The target is a Mor transcription activator family protein from Ectothiorhodospiraceae.

Target sequence: MMAQRSSSMACALADHIGHTATVRLLRAYGGRRLYIPVTIAPDHPIAAAIGYRACEPLAQRWGGKRLDIPADQTAILNMRNRLIVDQYLGGEPVRSLARRYGLSPRMIRKVLDAVGARGGGA

Starting minibinder sequence: MTPREFFKKFQNGEVSHDEMADLLFELSDEADDAGNFELVELLSDLRIAVAGQEEQLQLFKKGSKKWIIVKKFMDRVIEEAFEKFMEAYEKANQ

Backbone model:
């Protein structure tokens, strides 16, 4: 399934560099074949895009390789929103998600409400 | 106070990262209410860059060579994101 292949790359990235860094990488480099240096300097464009903290695990897993970064803007937004929902259901508060994804708390709530993830019980 | 005046104060250290983030949240809600999704995305990029600078600088001793290098670099990243936002913002408010 074609959509599964995009999800697999996004999941692999998230497993190694974390959710926020994954979304940032997809937004900055979508549609590109990105070379991952073996060592990423603090002032490298990749570090600016995903945060320097995420660069070490990125390089450990993919250093010296090129990654095909998904281009589909809708897929990137769907992935971001899926990650927001998953993290919320895992116990992350709305304020933390707002900070992490650069969206206002109101906009985070809109994402959660669109799939019925807020409210209800506990 | 205009977004440019507020941003200049942020660059001068007169506005904190948290205060800048609060402004960007307010602008994001206004853009969303207006249906201007380009502005929403540009504001998200800018908010992430501002938060990213704060997070990255915590990894280095304040005043160290690495701290200074990262701060200077991230100052430019933030300014570029701000100018992209301002270009779209001014067009939307003409």
């Amino acid at each position: 399934m074609m959509a599964q292949r995009s999800s697999s790359m996004a999941c692999a990235l998230a497993d190694h560099i974390g959710h926020t860094a994954t979304v940032r990488l997809l937004r900055a480099y979508g549609g590109r074949r990105l070379y991952i240096p073996v060592t990423i300097a603090p002032d490298h464009p990749i570090a600016a895009a995903i945060g320097y903290r995420a660069c070490e695990p990125l390089a450990q897993r993919w250093g010296g390789k090129r990654l095909d970064i998904p281009a589909d803007q809708t897929a990137i937004l769907n992935m971001r929103n899926r990650l927001i929902v998953d993290q919320y259901l895992g116990g992350e508060p709305v304020r933390s998600l707002a900070r992490r994804y650069g969206l206002s708390p109101r906009m985070i709530r809109k994402v959660l409400d669109a799939v019925g993830a807020r409210g209800g019980g506990a | 106070m205009t977004p440019r005046e507020f941003f200049k104060k942020f660059q001068n250290g007169e506005v904190s990262h948290d205060e800048m983030a609060d402004l960007l949240f307010e602008l994001s809600d206004e853009a969303d209410d207006a249906g201007n999704f380009e502005l929403v995305e540009l504001l998200s990029d800018l908010r992430i860059a501002v938060a990213g600078q704060e997070e990255q600088l915590q990894l280095f001793k304040k005043g160290s060579k690495k701290w200074i290098i990262v701060k200077k670099f991230m100052d430019r990243v933030i300014e570029e994101a701000f100018e992209k936002f301002m270009e779209a913002y001014e067009k939307a408010n003409q």

All structures and binding outcomes described here were computed, and none has been measured.

The first step changed the binder's isoleucine 48 to tryptophan and glutamine 56 to methionine. Predicted target engagement fell far below that of the template, meaning the best design so far, here the starting sequence. Ile48 had rested against the target's Arg24, Tyr101 and Gly102, and Gln56 against its Tyr52. The variant could not be placed reliably. An indole may be too bulky at 48, but neither mutation was tested alone.

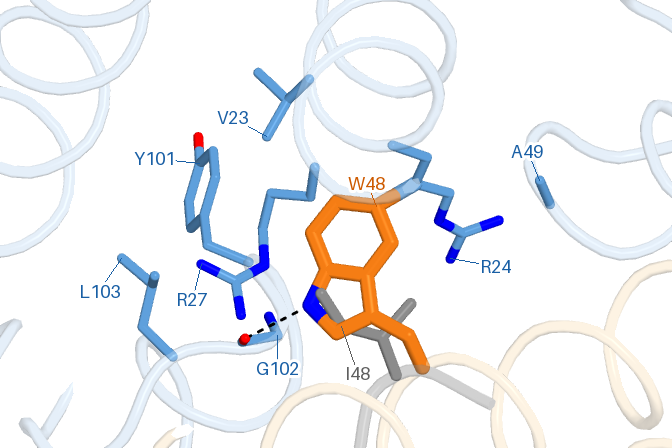
Isoleucine 48 to tryptophan near target Arg24, Tyr101 and Gly102, with the old side chain gray, the new one orange and target residues blue. Each close-up shows one of several predicted models, with close polar atoms joined by dashes; the text counts only contacts that most of the models share.

The second step changed aspartate 32 to asparagine and arginine 47 to lysine. Modelled binding was much weaker than the template's, and the binding mode became uncertain. Asp32 had formed salt bridges with the target's Arg106 and Lys110, which a neutral amide cannot do. Arg47 had lain against target Gly102, close to the like charge of Arg99, and lysine kept that positive charge. Lost ion pairing is a plausible cause, though not an isolated one.

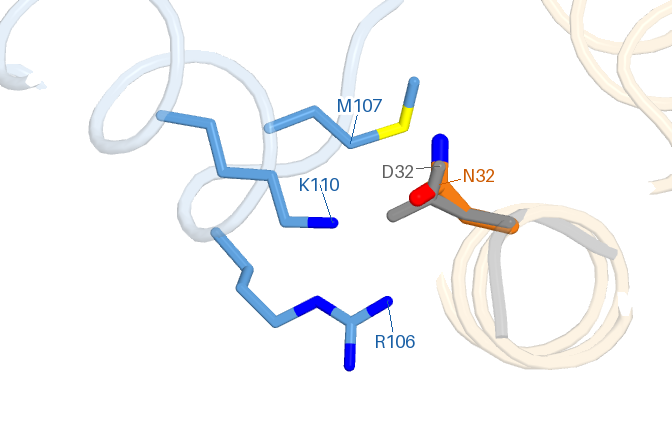
Aspartate 32 to asparagine, laid onto the earlier design's pose, with target Arg106, Met107 and Lys110.

Next came arginine 47 to isoleucine with glutamine 56 to aspartate. This binder was predicted to outperform the template by a wide margin and replaced it. Ile47 kept the contact with target Gly102 without setting a positive charge beside Arg99. Asp56 still touched target Tyr52 and added hydrogen bonds to the backbone of Tyr52 and Arg53. Elsewhere, binder Asp18 gained a salt bridge to target Arg95, while binder Glu41 lost one to Arg80. Relieved repulsion and the new hydrogen bonds could both have contributed.

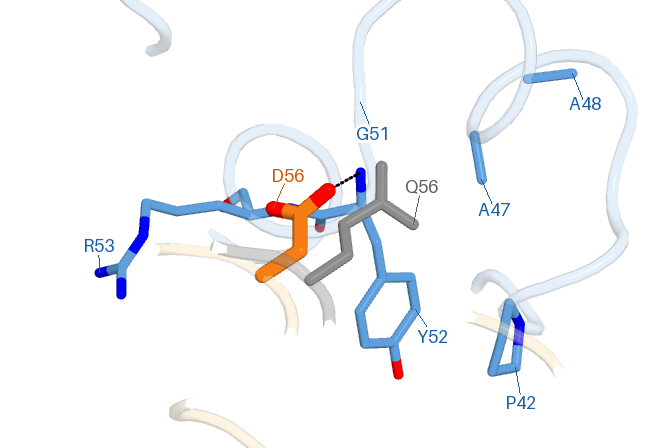
Glutamine 56 to aspartate beside target Gly51, Tyr52 and Arg53.

The fourth step changed isoleucine 47 to phenylalanine and isoleucine 48 to aspartate. Computed affinity stood far below the template's, which was kept. Both isoleucines had covered target Gly102, with Ile48 also reaching Thr20, Arg24 and Tyr101. No dependable complex emerged for the variant. The ring may have crowded the target's backbone, or the carboxylate may have been costly to bury.

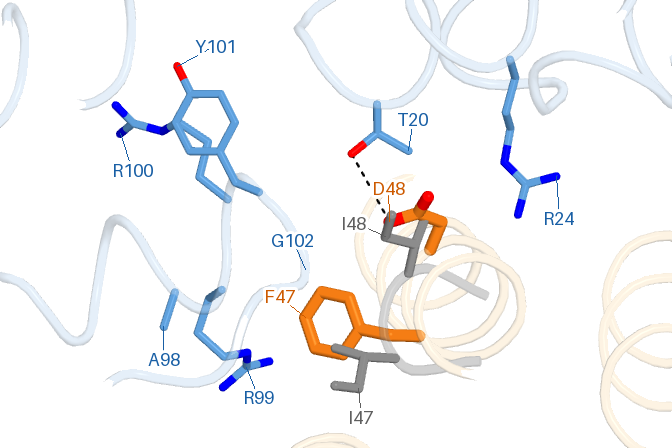
Isoleucine 47 to phenylalanine and isoleucine 48 to aspartate, with target Arg24, Arg99, Tyr101 and Gly102.

With alanine 21 to leucine, in the binder's second helix, predicted affinity was maintained. The alanine had only grazed target Arg99, whereas leucine lay properly against it. The added contact apparently counted for little, and the mutation was not kept.

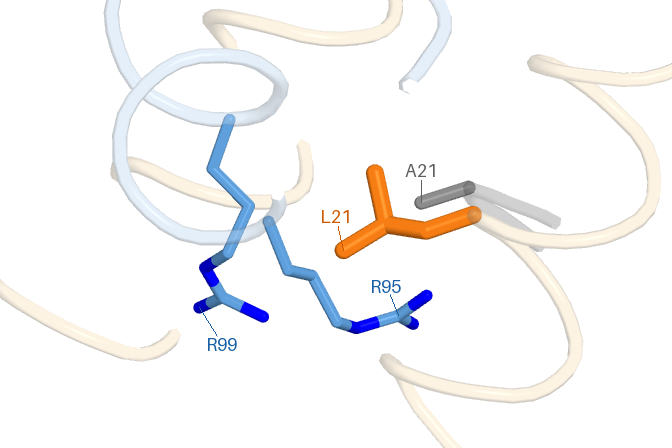
Alanine 21 to leucine near target Arg95 and Arg99.

Carrying alanine 21 to tryptophan, the binder formed a modelled interaction that about matched the template's. The indole also leaned on target Arg99, but binder Glu54 lost its salt bridge to that arginine, and binder Ser44 its hydrogen bond to the Tyr101 backbone. Position 21 seemed to have room for bulk without rewarding it, and alanine stayed.

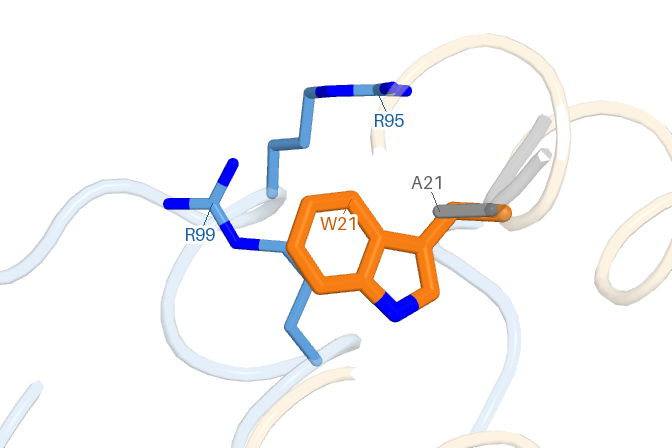
Alanine 21 to tryptophan near target Arg95 and Arg99.

Changing isoleucine 48 to threonine left predicted engagement comparable to the template's. Threonine, also β-branched, still met target Thr20 and Tyr101. It gave up Gly102 and exchanged the nonpolar contact with Arg24 for a hydrogen bond, apparently an even trade. Ile48 was retained, but the site evidently tolerated a compact, uncharged polar residue.

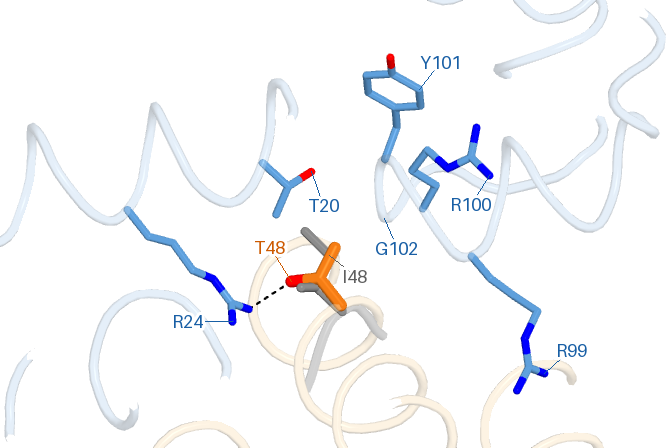
Isoleucine 48 to threonine among target Thr20, Arg24, Tyr101 and Gly102.

The eighth step paired aspartate 56 to serine with glutamine 58 to leucine. Computed binding strength seemed level with the template's, so neither was adopted. Ser56 lost the backbone hydrogen bonds and only brushed target Tyr52 and Arg53, while Leu58 lost the glutamine's marginal contact with Arg53. Unless the leucine compensated somehow, Asp56's hydrogen bonds were dispensable, which hints that position 47 mattered more in the third step.

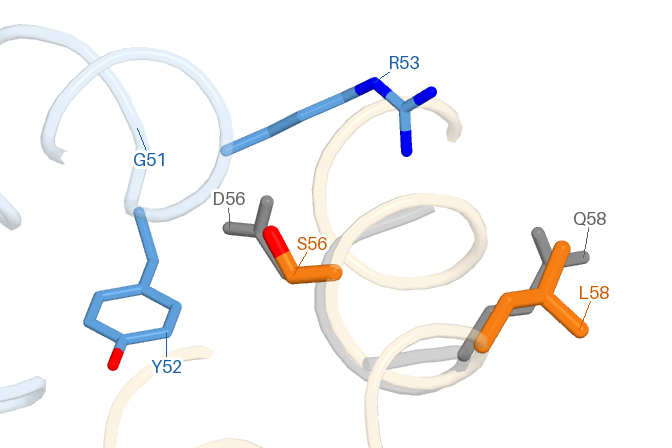
Aspartate 56 to serine and glutamine 58 to leucine, with target Gly51, Tyr52 and Arg53.

The binder bearing lysine 66 to glutamate, in the fourth helix, outperformed the template in the predictions and took its place. Neither side chain touched the target consistently, so direct contacts do not explain the gain. Nearby, binder Ile69 and Phe73 picked up target Asp43 and His44, respectively, although contacts were lost elsewhere, including a salt bridge from binder Glu55 to target Arg53. The charge reversal may have suited this arginine-rich target or subtly reseated the helix.

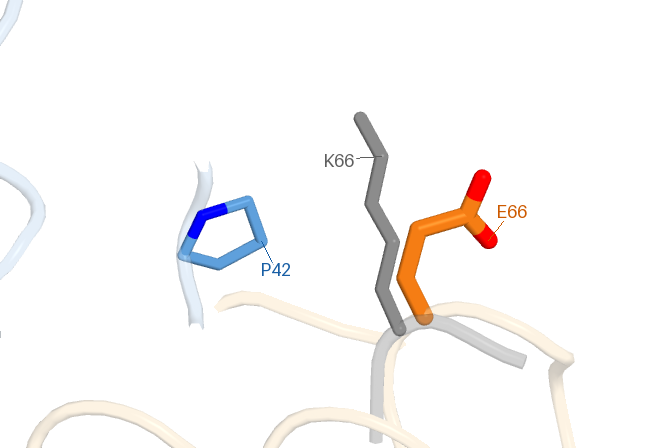
Lysine 66 to glutamate near target Pro42.

After phenylalanine 25 to valine and isoleucine 69 to lysine, predicted affinity stood far below the template's, and both were discarded. The phenyl ring had spanned target Ala98, Leu103, Ser104 and Pro105. Valine kept Ala98 and Pro105 and touched Arg99, but fell short of Leu103 and Ser104. Binder Asp29 also lost its hydrogen bonds to target Ser104 and the Arg106 backbone. Lys69 scarcely reached target Asp43, which isoleucine had contacted. Losing an aromatic anchor seems the likelier cause, though the lysine may share the blame.

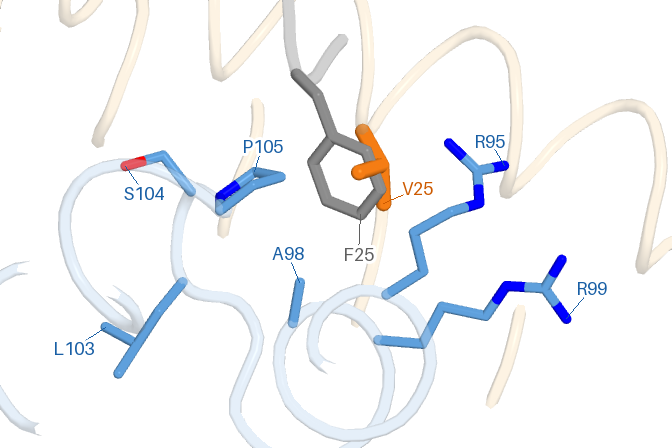
Phenylalanine 25 to valine against target Ala98, Leu103, Ser104 and Pro105.

With serine 44 to threonine, modelled affinity decreased, and serine was kept. Threonine preserved the hydrogen bond to the backbone of target Gly102 and pressed more closely on that residue. However, binder Glu41 lost its backbone hydrogen bond with target Arg27, and binder Phe73 and Met74 lost target His44 and Ala48, respectively. The extra methyl may have been enough to shift the binder at this close approach.

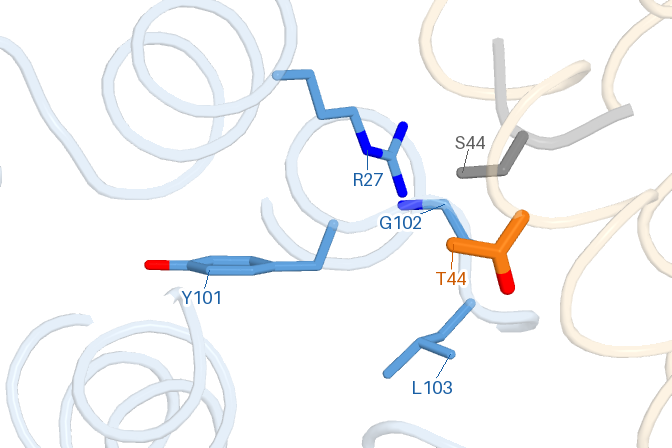
Serine 44 to threonine beside target Tyr101, Gly102 and Leu103.

Carrying phenylalanine 73 to leucine, the binder was expected to interact more weakly than the template, which remained in place. The ring had covered target Asp43, His44 and Ala48, whereas leucine reached only Asp43. Binder Val70 also lost target Pro42, and binder Glu41 its salt bridge to Arg27. Hydrophobicity alone seemed insufficient here without the breadth of a ring.

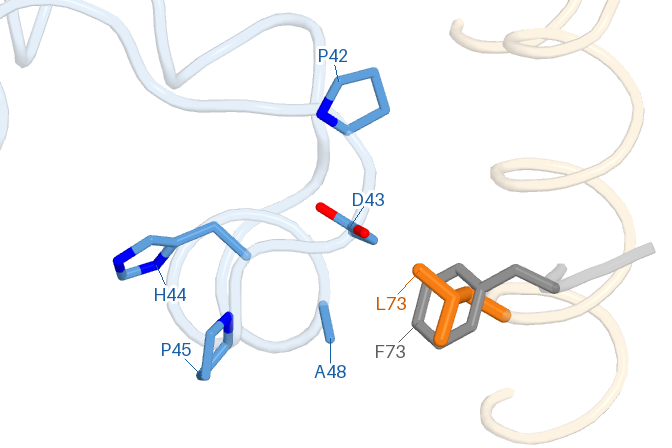
Phenylalanine 73 to leucine near target Asp43, His44 and Ala48.

Changing valine 70 to histidine improved predicted engagement, and the variant became the template. Valine had simply rested on target Pro42. Histidine kept that contact and added a hydrogen bond to the proline's backbone, while binder Glu66 now touched Pro42 as well. An imidazole offers both a flat face and a hydrogen-bond donor, which probably suited this target loop and its carbonyl.

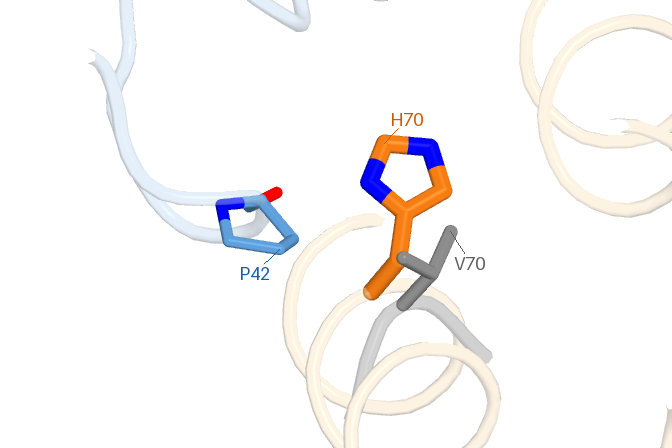
Valine 70 to histidine beside target Pro42.

The fourteenth step changed proline 3 to isoleucine and leucine 23 to valine. Computed binding strength seemed level with the template's. These positions, in the first and second helices, had no persistent contact with the target before or after, and the mutations were not carried forward.

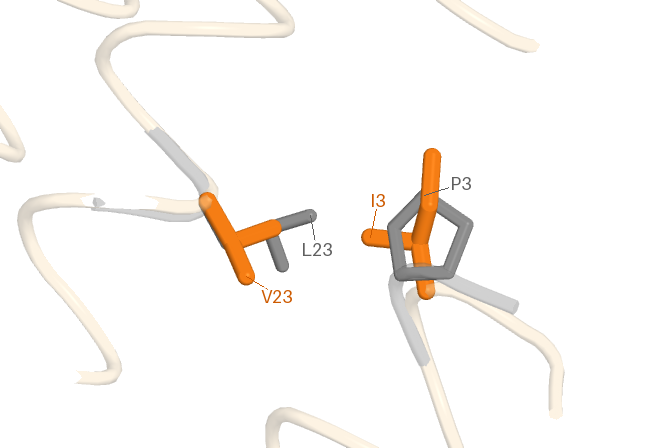
Proline 3 to isoleucine and leucine 23 to valine, with no target residue close enough to draw.

The binder bearing glutamine 58 to proline was predicted to perform like the template. Neither residue engaged the target steadily. Proline can disrupt a helix, but no penalty was evident at this point in the third helix, and glutamine stayed.

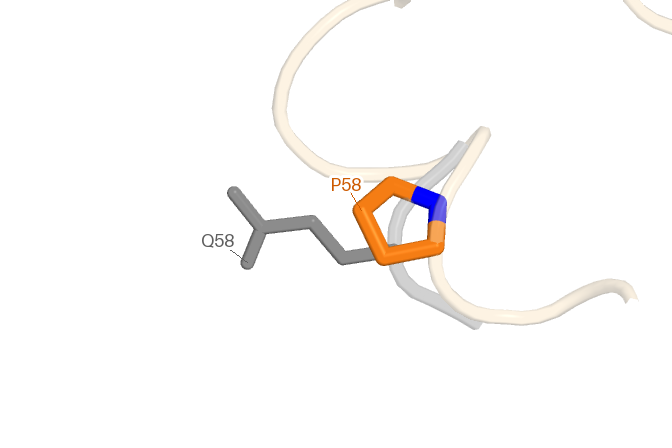
Glutamine 58 to proline, with no target residue close enough to draw.

After alanine 51 to serine, modelled affinity stood level with the template's. Serine kept the alanine's contact with target Arg99 and added a hydrogen bond to it. That bond may have done little more than replace one to water, and the mutation was not adopted.

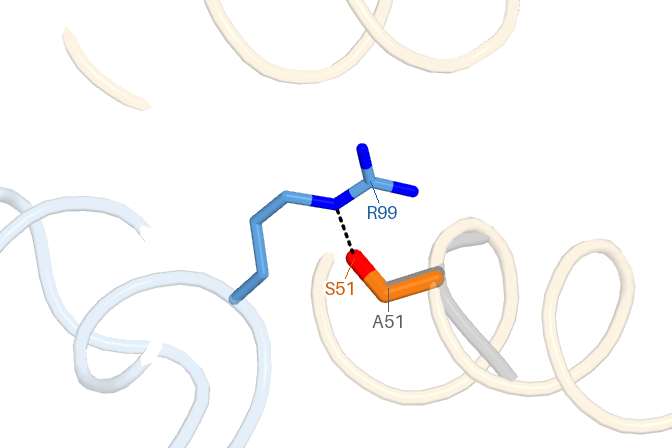
Alanine 51 to serine beside target Arg99.

The best design overall was therefore the one from the thirteenth step, carrying arginine 47 to isoleucine, glutamine 56 to aspartate, lysine 66 to glutamate and valine 70 to histidine. It was predicted to bind far better than the starting design, through a confidently modelled interface.

Final sequence: MTPREFFKKFQNGEVSHDEMADLLFELSDEADDAGNFELVELLSDLIIAVAGQEEDLQLFKKGSKEWIIHKKFMDRVIEEAFEKFMEAYEKANQ

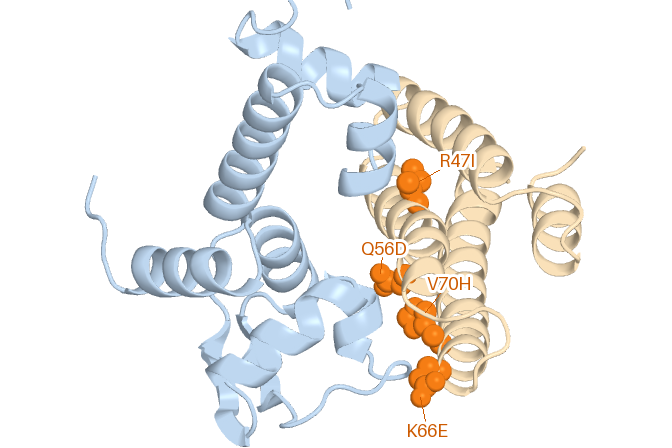
The final complex, with the target pale blue, the binder pale orange and side chains that differ from the start shown as orange spheres.

Taken together, the predictions favored a binder that met this target's basic residues with carboxylates. Binder Asp18, Asp22 and Glu54 served target Arg95 and Arg99, Asp29, Asp32 and Asp33 served Arg106 and Lys110, and Glu41 and Asp45 served Arg27, although these pairings were not tested individually. Around target Tyr101 and Gly102, the preference was for compact, uncharged binder residues: serine at 44, isoleucine at 47, and isoleucine or threonine at 48. Broad rings appeared to suit binder position 25, over target Leu103 to Pro105, and position 73, over target Asp43, His44 and Ala48. Near target Pro42, the binder did better with histidine at 70 and with glutamate in place of lysine at 66.

The predictions argued against shrinking Phe73 or branching Ser44. Less certainly, since these came from paired mutations, they disfavored shrinking Phe25, neutralizing Asp32, placing a positive charge or a ring at 47, and placing a large or charged residue at 48. Extra contact with target Arg99 from binder positions 21 and 51 brought no predicted benefit, nor did the mutations tried at 3, 23 and 58.